Q: The target is a DUF6894 domain-containing protein from Belnapia: MPRFYFHLRDDAGLVRDPEGSELPDLDAARAEALADARSLVAEWLRMGQVVDGRRFEIADEAGQVLAVIPLRDVLKLPEE

The starting nanobody, numbered sequentially along its chain, is: QVQLVESGGGLVQAGGSLRLSCAASGFTRFVLSTAWYRQAPGKEREWVAAIAGIDSDTRYADSVKGRFTISRDNAKNTVYLQMNSLKPEDTAVYYCNVKVLRPGGRLYHYWGQGTQVTVSA

Modelled complex:
């Protein structure tokens, strides 16, 4: 089962996921990153913190970034 | 000290049910998700199900979908795996895995010791 790494990137650097998760495929990894992002954004909002330009980078064992999930993508805001 | 303790495994006949528990203690930081994995002798460990740290988002491997249900009791800091319609193919050691974000640091993964599930024909 392939292993995916969920690194959290911002302008200042990278919060690394050094162990990673074994998941069936990239679609499963994207789903996990979205769920993780939703949980993280919800916690930040509860704490009164800013949802900034941070994003999950889903990487393989070679360190290649396979997908990028911006944390802002989990926000569903009405249009004006 | 962070600890995860799985329980609820055992021997059951095919078609039976078991409920596994993953009780967590010592977490001082934000839990992103909890997942169940399993490993049968001589096979790779495989992902079974996951539940988000804060909401009710659940995901399942195709092999268990419709038979297994993951849930969380926040008051007890415990995640459950209800396993119904068990098959001999479900025989494995089941592990819980908790992913956390620690301040100033990294994503961390914590694993329990595992609980044996044996499904006899």
């Amino acid at each position: 089962m392939p292993r995916f790494y969920f690194h959290l990137r911002d302008d200042a650097g990278l919060v690394r996921d050094p162990e990673g998760s074994e998941l069936p495929d990239l679609d499963a990894a994207r789903a996990e990153a979205l769920a993780d992002a939703r949980s993280l954004v919800a916690e930040w909002l509860r704490m009164g913190q800013v949802v900034d330009g941070r994003r999950f980078e889903i990487a393989d064992e070679a360190g290649q970034v396979l997908a990028v999930i911006p944390l802002r993508d989990v926000l569903k805001l009405p249009e004006e | 000290q962070v600890q995860l303790v799985e329980s609820g495994g055992g021997l059951v006949q095919a078609g039976g049910s078991l409920r596994l528990s993953c009780a967590a203690s010592g977490f001082t930081r934000f839990v992103l998700s909890t997942a169940w994995y399993r490993q049968a002798p001589g096979k790779e460990r495989e992902w079974v199900a996951a539940i988000a740290g804060i909401d009710s988002d659940t995901r399942y491997a195709d092999s268990v979908k419709g038979r297994f249900t993951i849930s969380r009791d926040n008051a007890k800091n415990t995640v459950y795996l209800q396993m119904n319609s068990l098959k001999p193919e479900d025989t494995a050691v089941y592990y819980c895995n908790v992913k956390v974000l620690r301040p100033g640091g990294r994503l961390y993964h914590y694993w329990g010791q595992g609980t044996q599930v044996t499904v006899s024909a």

A: Every structure and binding effect here is predicted by a model, not measured in a laboratory.

Q: Is F30Q with I54N something I'd regret ordering, binding-wise?

A: Not really; predicted binding is about the same, so the starting design remains our reference. In CDR1, Q30 lies against target L40 and E43, as F30 does. It and N54 in CDR2 both hydrogen-bond to the target's S39 backbone, perhaps offsetting the loss of I54's packing and of binder D55's salt bridge to target R38.

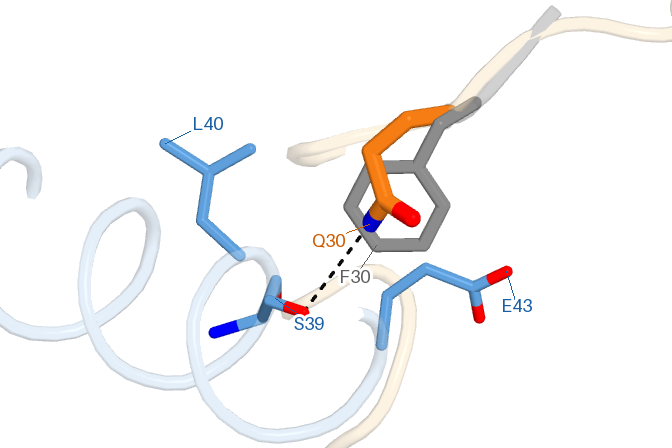
F30Q beside target S39, L40 and E43, with the old side chain gray, the new one orange and target residues blue. Throughout, dashed lines are the polar contacts of just the one model drawn; the description keeps to bonds found in a majority of the models.

Q: Does R59Y with L107R compromise recognition of the target?

A: Yes, predicted recognition is severely compromised. In the reference, R59 in CDR2 pairs with target E32, and L107 in CDR3 rests on target F6 and D17. Removing a salt bridge while adding charge at a hydrophobic contact could be costly, but the candidate cannot be placed reliably.

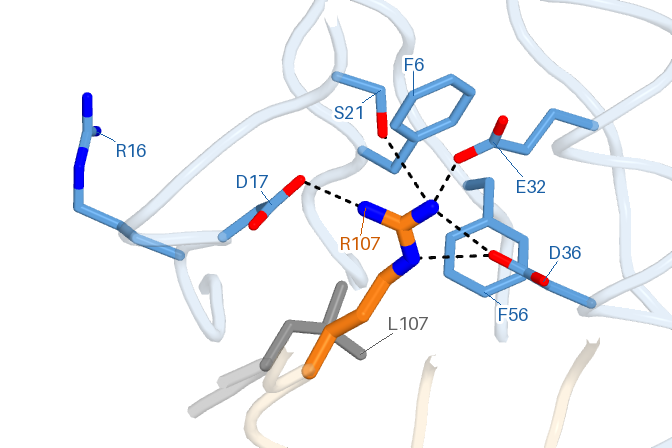
L107R among target F6, R16, D17 and F56.

Q: Would R106E with L107F help or hurt the interaction?

A: It is predicted to help, and becomes the reference. F107 keeps the backbone hydrogen bond to target R16 and trades F6 for a broader patch including L8, V15, L40 and F56. Binder E106 touches target R16 as well as P18. The larger ring plausibly fills that hydrophobic patch better, though either change could contribute.

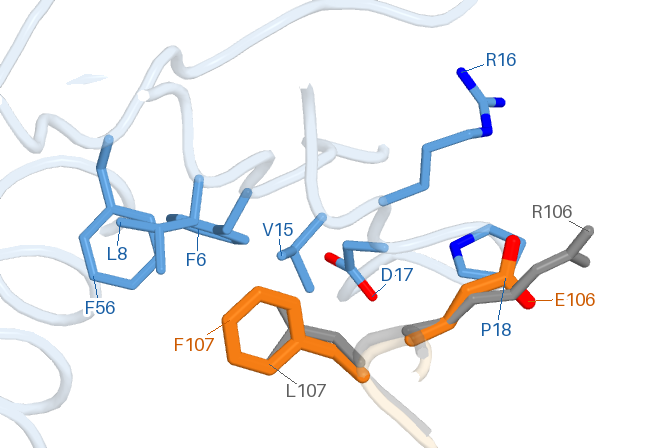
L107F and R106E with target L8, V15, R16, P18 and F56.

Q: Is S33D with E106L likely to make the binder stickier?

A: No, it is expected to be far less sticky. D33 in CDR1 brings a negative charge near target E32 and D36, where repulsion seems likely. L106 only grazes target V15 and R16, giving up E106's packing on R16 and P18.

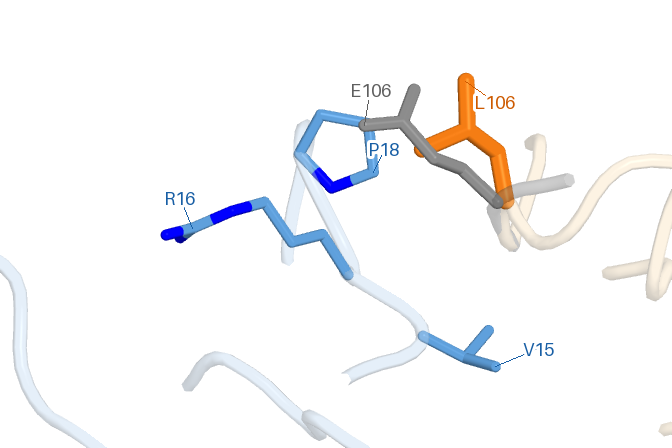
E106L near target V15, R16 and P18.

Q: If we introduced R59K and F107V, should we expect improvement?

A: No, expect a steep decline. No dependable bound arrangement emerges, so the new contacts are unknown. Lysine preserves the charge at position 59, while valine may be too short for the patch F107 covers.

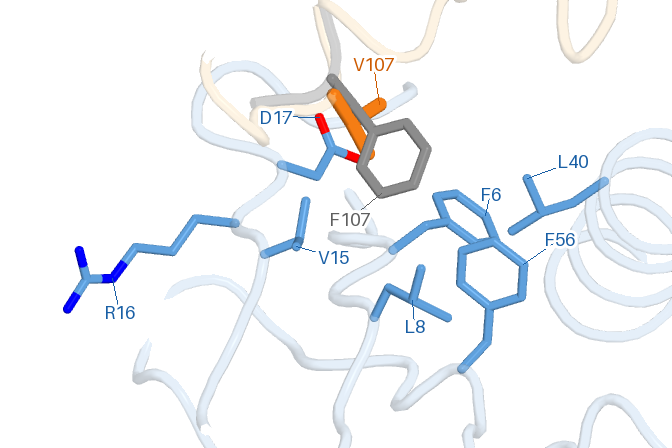
F107V with target L8, V15, L40 and F56.

Q: Would I regret ordering F30L with V31T?

A: No, predicted binding improves, and this is the new reference. L30 stays against target L40 and E43, while position 31 has no lasting contact before or after. Elsewhere, binder S33 gains a hydrogen bond to target D36, and binder H109 touches target G20. The benefit may be indirect, through how CDR1 settles.

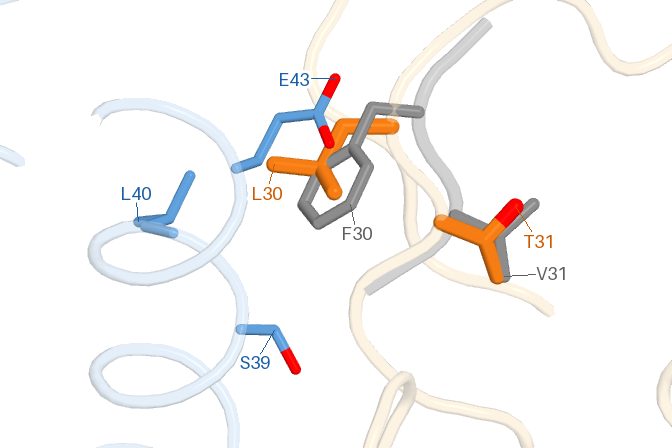
F30L and V31T with target S39, L40 and E43.

Q: Does L30F with I54S compromise recognition?

A: No, modelled recognition is essentially unaffected, and the reference stays. F30 keeps target E43 but exchanges L40 for M47. S54 remains against target S39 and adds hydrogen bonds to it, with no net gain for the pair.

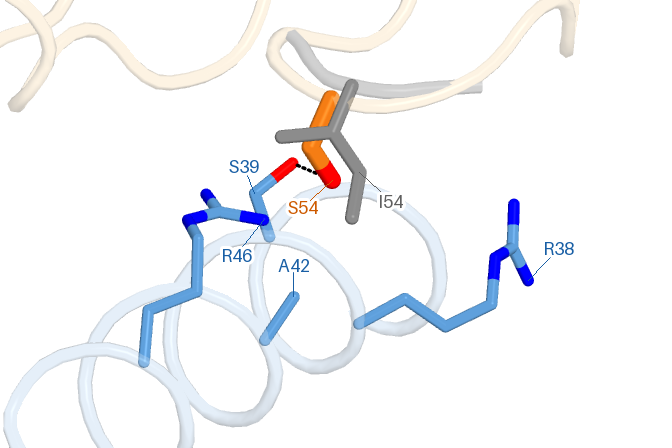
I54S beside target R38, S39 and A42.

Q: Would D55Q with L101K help or hurt?

A: Hurt, according to the prediction. Neutral Q55 loses the salt bridge to target R38. K101 in CDR3 makes closer contact with target V15 and L40, but those hydrophobic neighbors may suit its charge poorly. Binder S33 also loses its hydrogen bond to target D36.

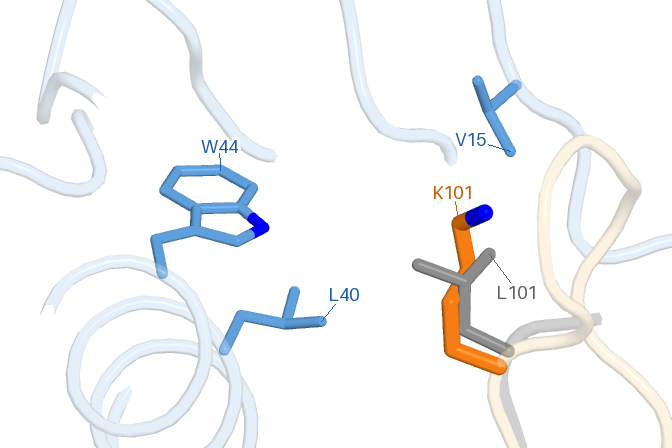
L101K near target V15, L40 and W44.

Q: Is E106M with F107I likely to make the binder stickier?

A: No, it is predicted to be less sticky. M106 touches target P18 just as glutamate does. I107 keeps the backbone bond to target R16 but loses L8, V15 and F56, suggesting that hydrophobicity without the ring's reach is insufficient.

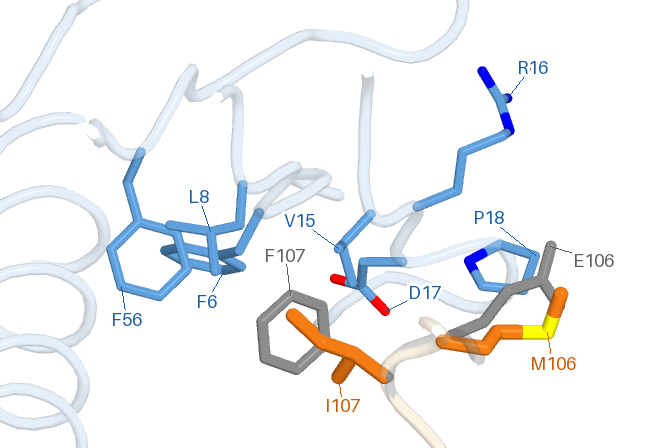
F107I and E106M with target L8, V15, R16, P18 and F56.

Q: Should we expect K99T with F107W to improve the binder?

A: No, expect a large decline. Threonine cannot reproduce the salt bridges from K99 in CDR3 to target E32 and D36, and tryptophan may be too bulky for F107's site. Both explanations are tentative, since the candidate's position on the target is uncertain.

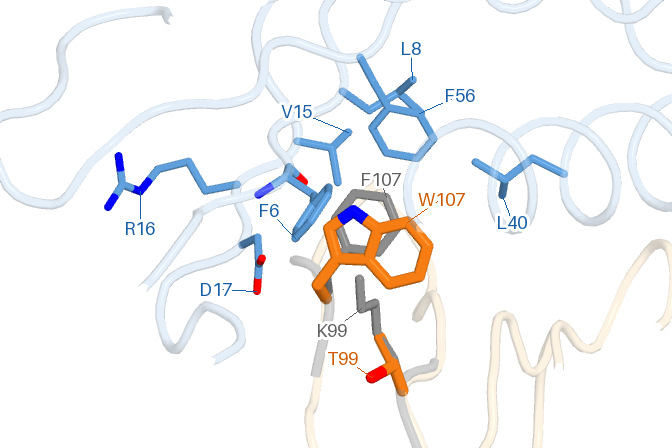
The F107W and K99T candidate laid onto the reference's pose, with target L8, V15, L40 and F56.

Q: Is R29G with S33H an order I'd regret?

A: No, computed binding improves, and both changes join the reference. H33 keeps the hydrogen bond to target D36 and also reaches E32, a plausible fit for a larger polar side chain beside two acids. Binder K99 gains a salt bridge to target D17, and binder E46 touches target M1. Position 29 makes no stable contact either way, though glycine could alter the loop's shape.

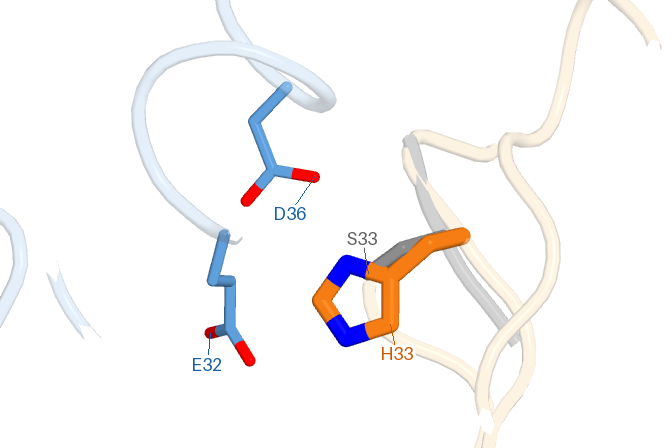
S33H beside target E32 and D36.

Q: Does E106Q with F107L compromise recognition?

A: Yes, predicted recognition suffers. Position 106 only brushes the target with either side chain. L107 retains target V15, R16 and D17 but loses L8, L40 and F56, again suggesting that the ring's reach matters.

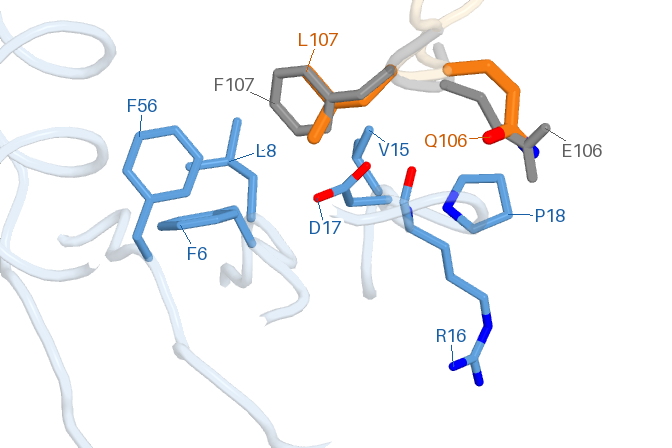
F107L and E106Q with target L8, V15, R16, D17 and F56.

Q: Would A52L with D57E help or hurt?

A: It is expected to hurt. In CDR2, L52 gains contact with target A35, and E57 preserves the salt bridge to target R38. However, binder L32 loses its backbone hydrogen bond to target S39, while binder I54 gains one. Added bulk may shift the fit, but the contacts give no clear explanation.

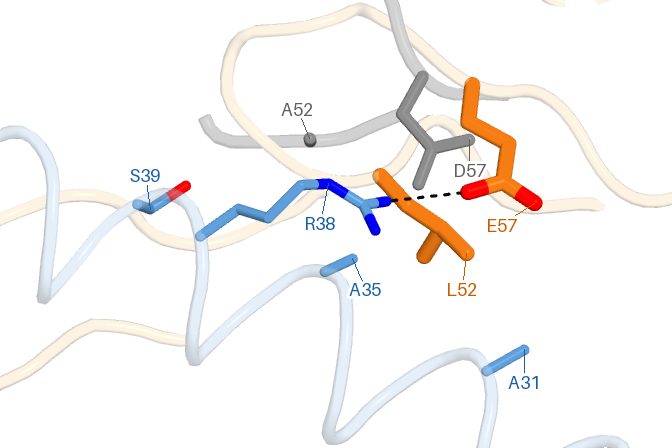
D57E and A52L near target A35, R38 and S39.

Q: Is R59I with F107Y likely to make the binder stickier?

A: No, it is modelled as much less sticky. Y107 loses target L8, L40 and F56 and the backbone bond to R16, perhaps because its hydroxyl suits that hydrophobic patch poorly. I59 touches target E32 as well as A31, but salt bridges from binder D55 to target R38 and binder K99 to target E32 disappear.

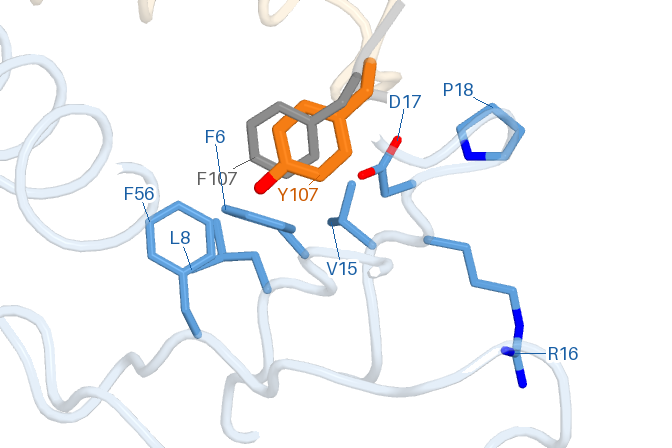
F107Y among target L8, V15, R16, D17 and F56.

Q: If we introduced L30M and H109F, should we expect improvement?

A: No, expect a decline. M30 keeps leucine's contacts and adds target S39. F109 in CDR3 lies along target D17, P18 and E19 but cannot supply histidine's hydrogen bond to D17. Binder K99 loses its bridges to target D17 and E32, and binder F107 its backbone bond, suggesting a disrupted polar network.

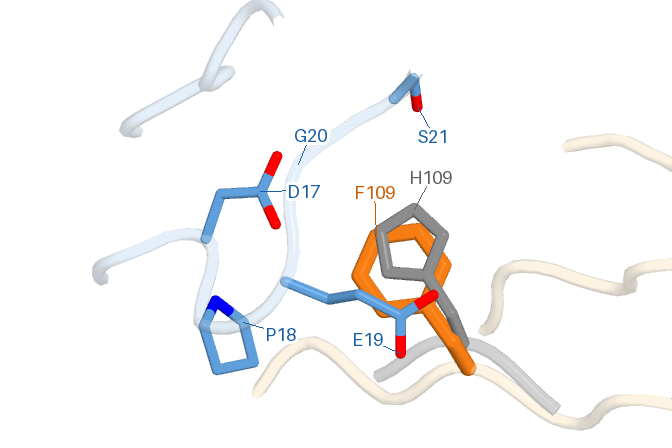
H109F beside target D17, P18 and E19.

Q: Would I regret ordering I54G with E106Q?

A: Not really; predicted binding hardly moves, and the reference stays. G54 largely lets go of target S39, binder D55 loses its bridge to target R38, and Q106 rests on target P18. Tolerance of E106Q here points to F107L as the likelier cause of their earlier joint decline.

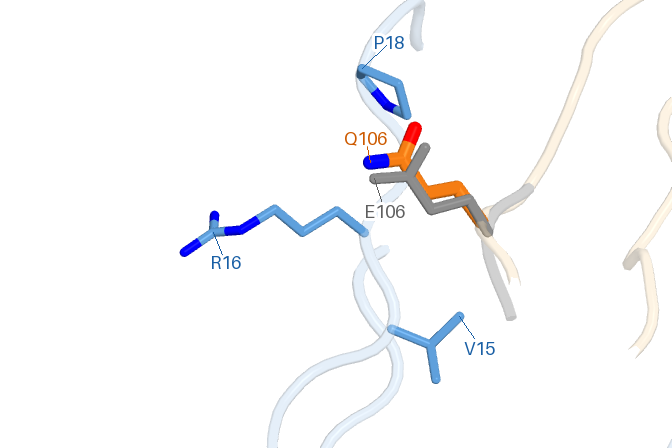
E106Q near target V15, R16 and P18.

Q: Does L32F with G105S compromise recognition?

A: Yes, computed recognition weakens. F32 in CDR1 still lies against target D36 and L40 but loses the backbone hydrogen bond to S39, possibly because the ring displaces the loop. Position 105 only skims the target either way, though replacing glycine could constrain CDR3.

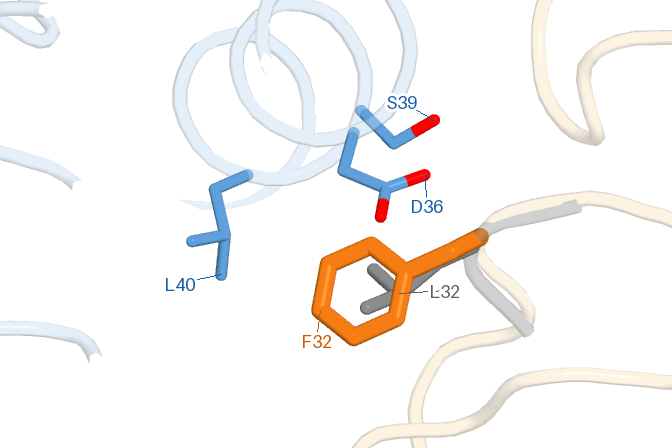
L32F with target D36, S39 and L40.

Q: Would I54Y with D57E help or hurt?

A: Neither, really, in the prediction, so the reference stands. Y54 adds a backbone hydrogen bond to target S39 and contact with A42, while E57 keeps the bridge to target R38. This makes A52L the likelier culprit in the earlier pairing with D57E.

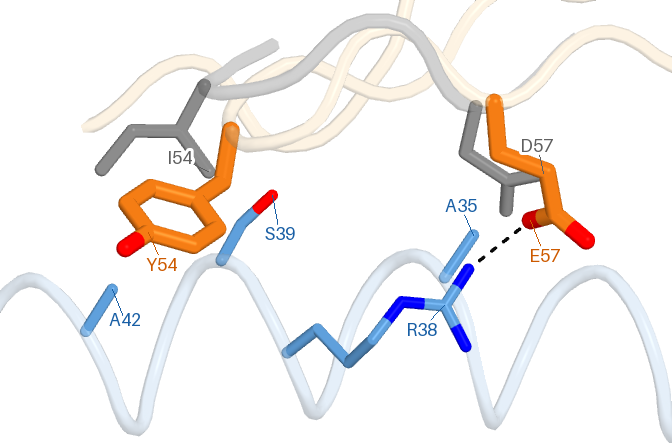
I54Y and D57E beside target R38, S39 and A42.

Q: Is G53L with D57F likely to make the binder stickier?

A: No, expected binding is about the same, and neither change is kept. L53 finds no steady partner, where glycine grazes target S39. F57 gives up the salt bridge to target R38, which suggests that pairing is dispensable.

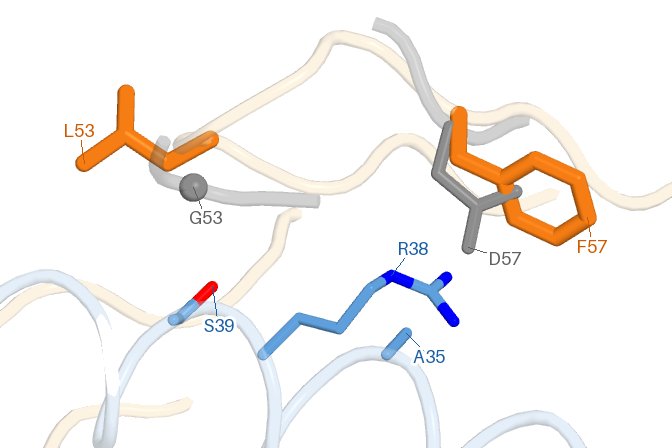
D57F and G53L near target A35, R38 and S39.

Q: Which design comes out best overall?

A: The one carrying R29G, F30L, V31T, S33H, R106E and L107F. It is predicted to bind far better than the start, with a confidently modelled interface.

Its sequence is: QVQLVESGGGLVQAGGSLRLSCAASGFTGLTLHTAWYRQAPGKEREWVAAIAGIDSDTRYADSVKGRFTISRDNAKNTVYLQMNSLKPEDTAVYYCNVKVLRPGGEFYHYWGQGTQVTVSA

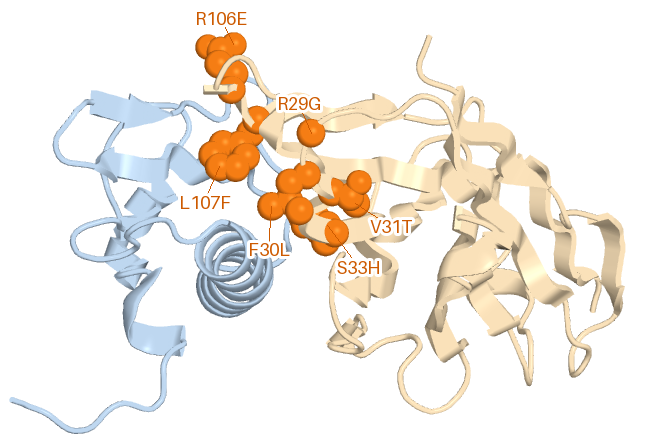
The final complex, with the target pale blue, the binder pale orange and side chains that differ from the start as orange spheres.

Q: What does this target want from a binder?

A: The predictions favor phenylalanine at binder position 107, covering target L8, V15, L40 and F56 while its backbone bonds to R16. Every candidate replacing it fares worse, whether with a smaller side chain or a larger ring, although changes always come in pairs, so individual roles are inferred.

Facing the target's acidic D17, E32 and D36, they favor positive charge and hydrogen-bond donors: binder K99, H33 and H109. Leucines at binder positions 30 and 32 suit the surface around target L40. Framework Y37, R45, W47 and W111 contact the target loop from E19 to P24, but their preferences are untested. Binder positions 54 and 57 accept varied chemistry, while R59's importance is unclear because it only changes alongside position 107.

The predictions argue against an acid at binder position 33, extra bulk at 32 or 52, and losing the charge at 99 or the hydrogen bond at 109.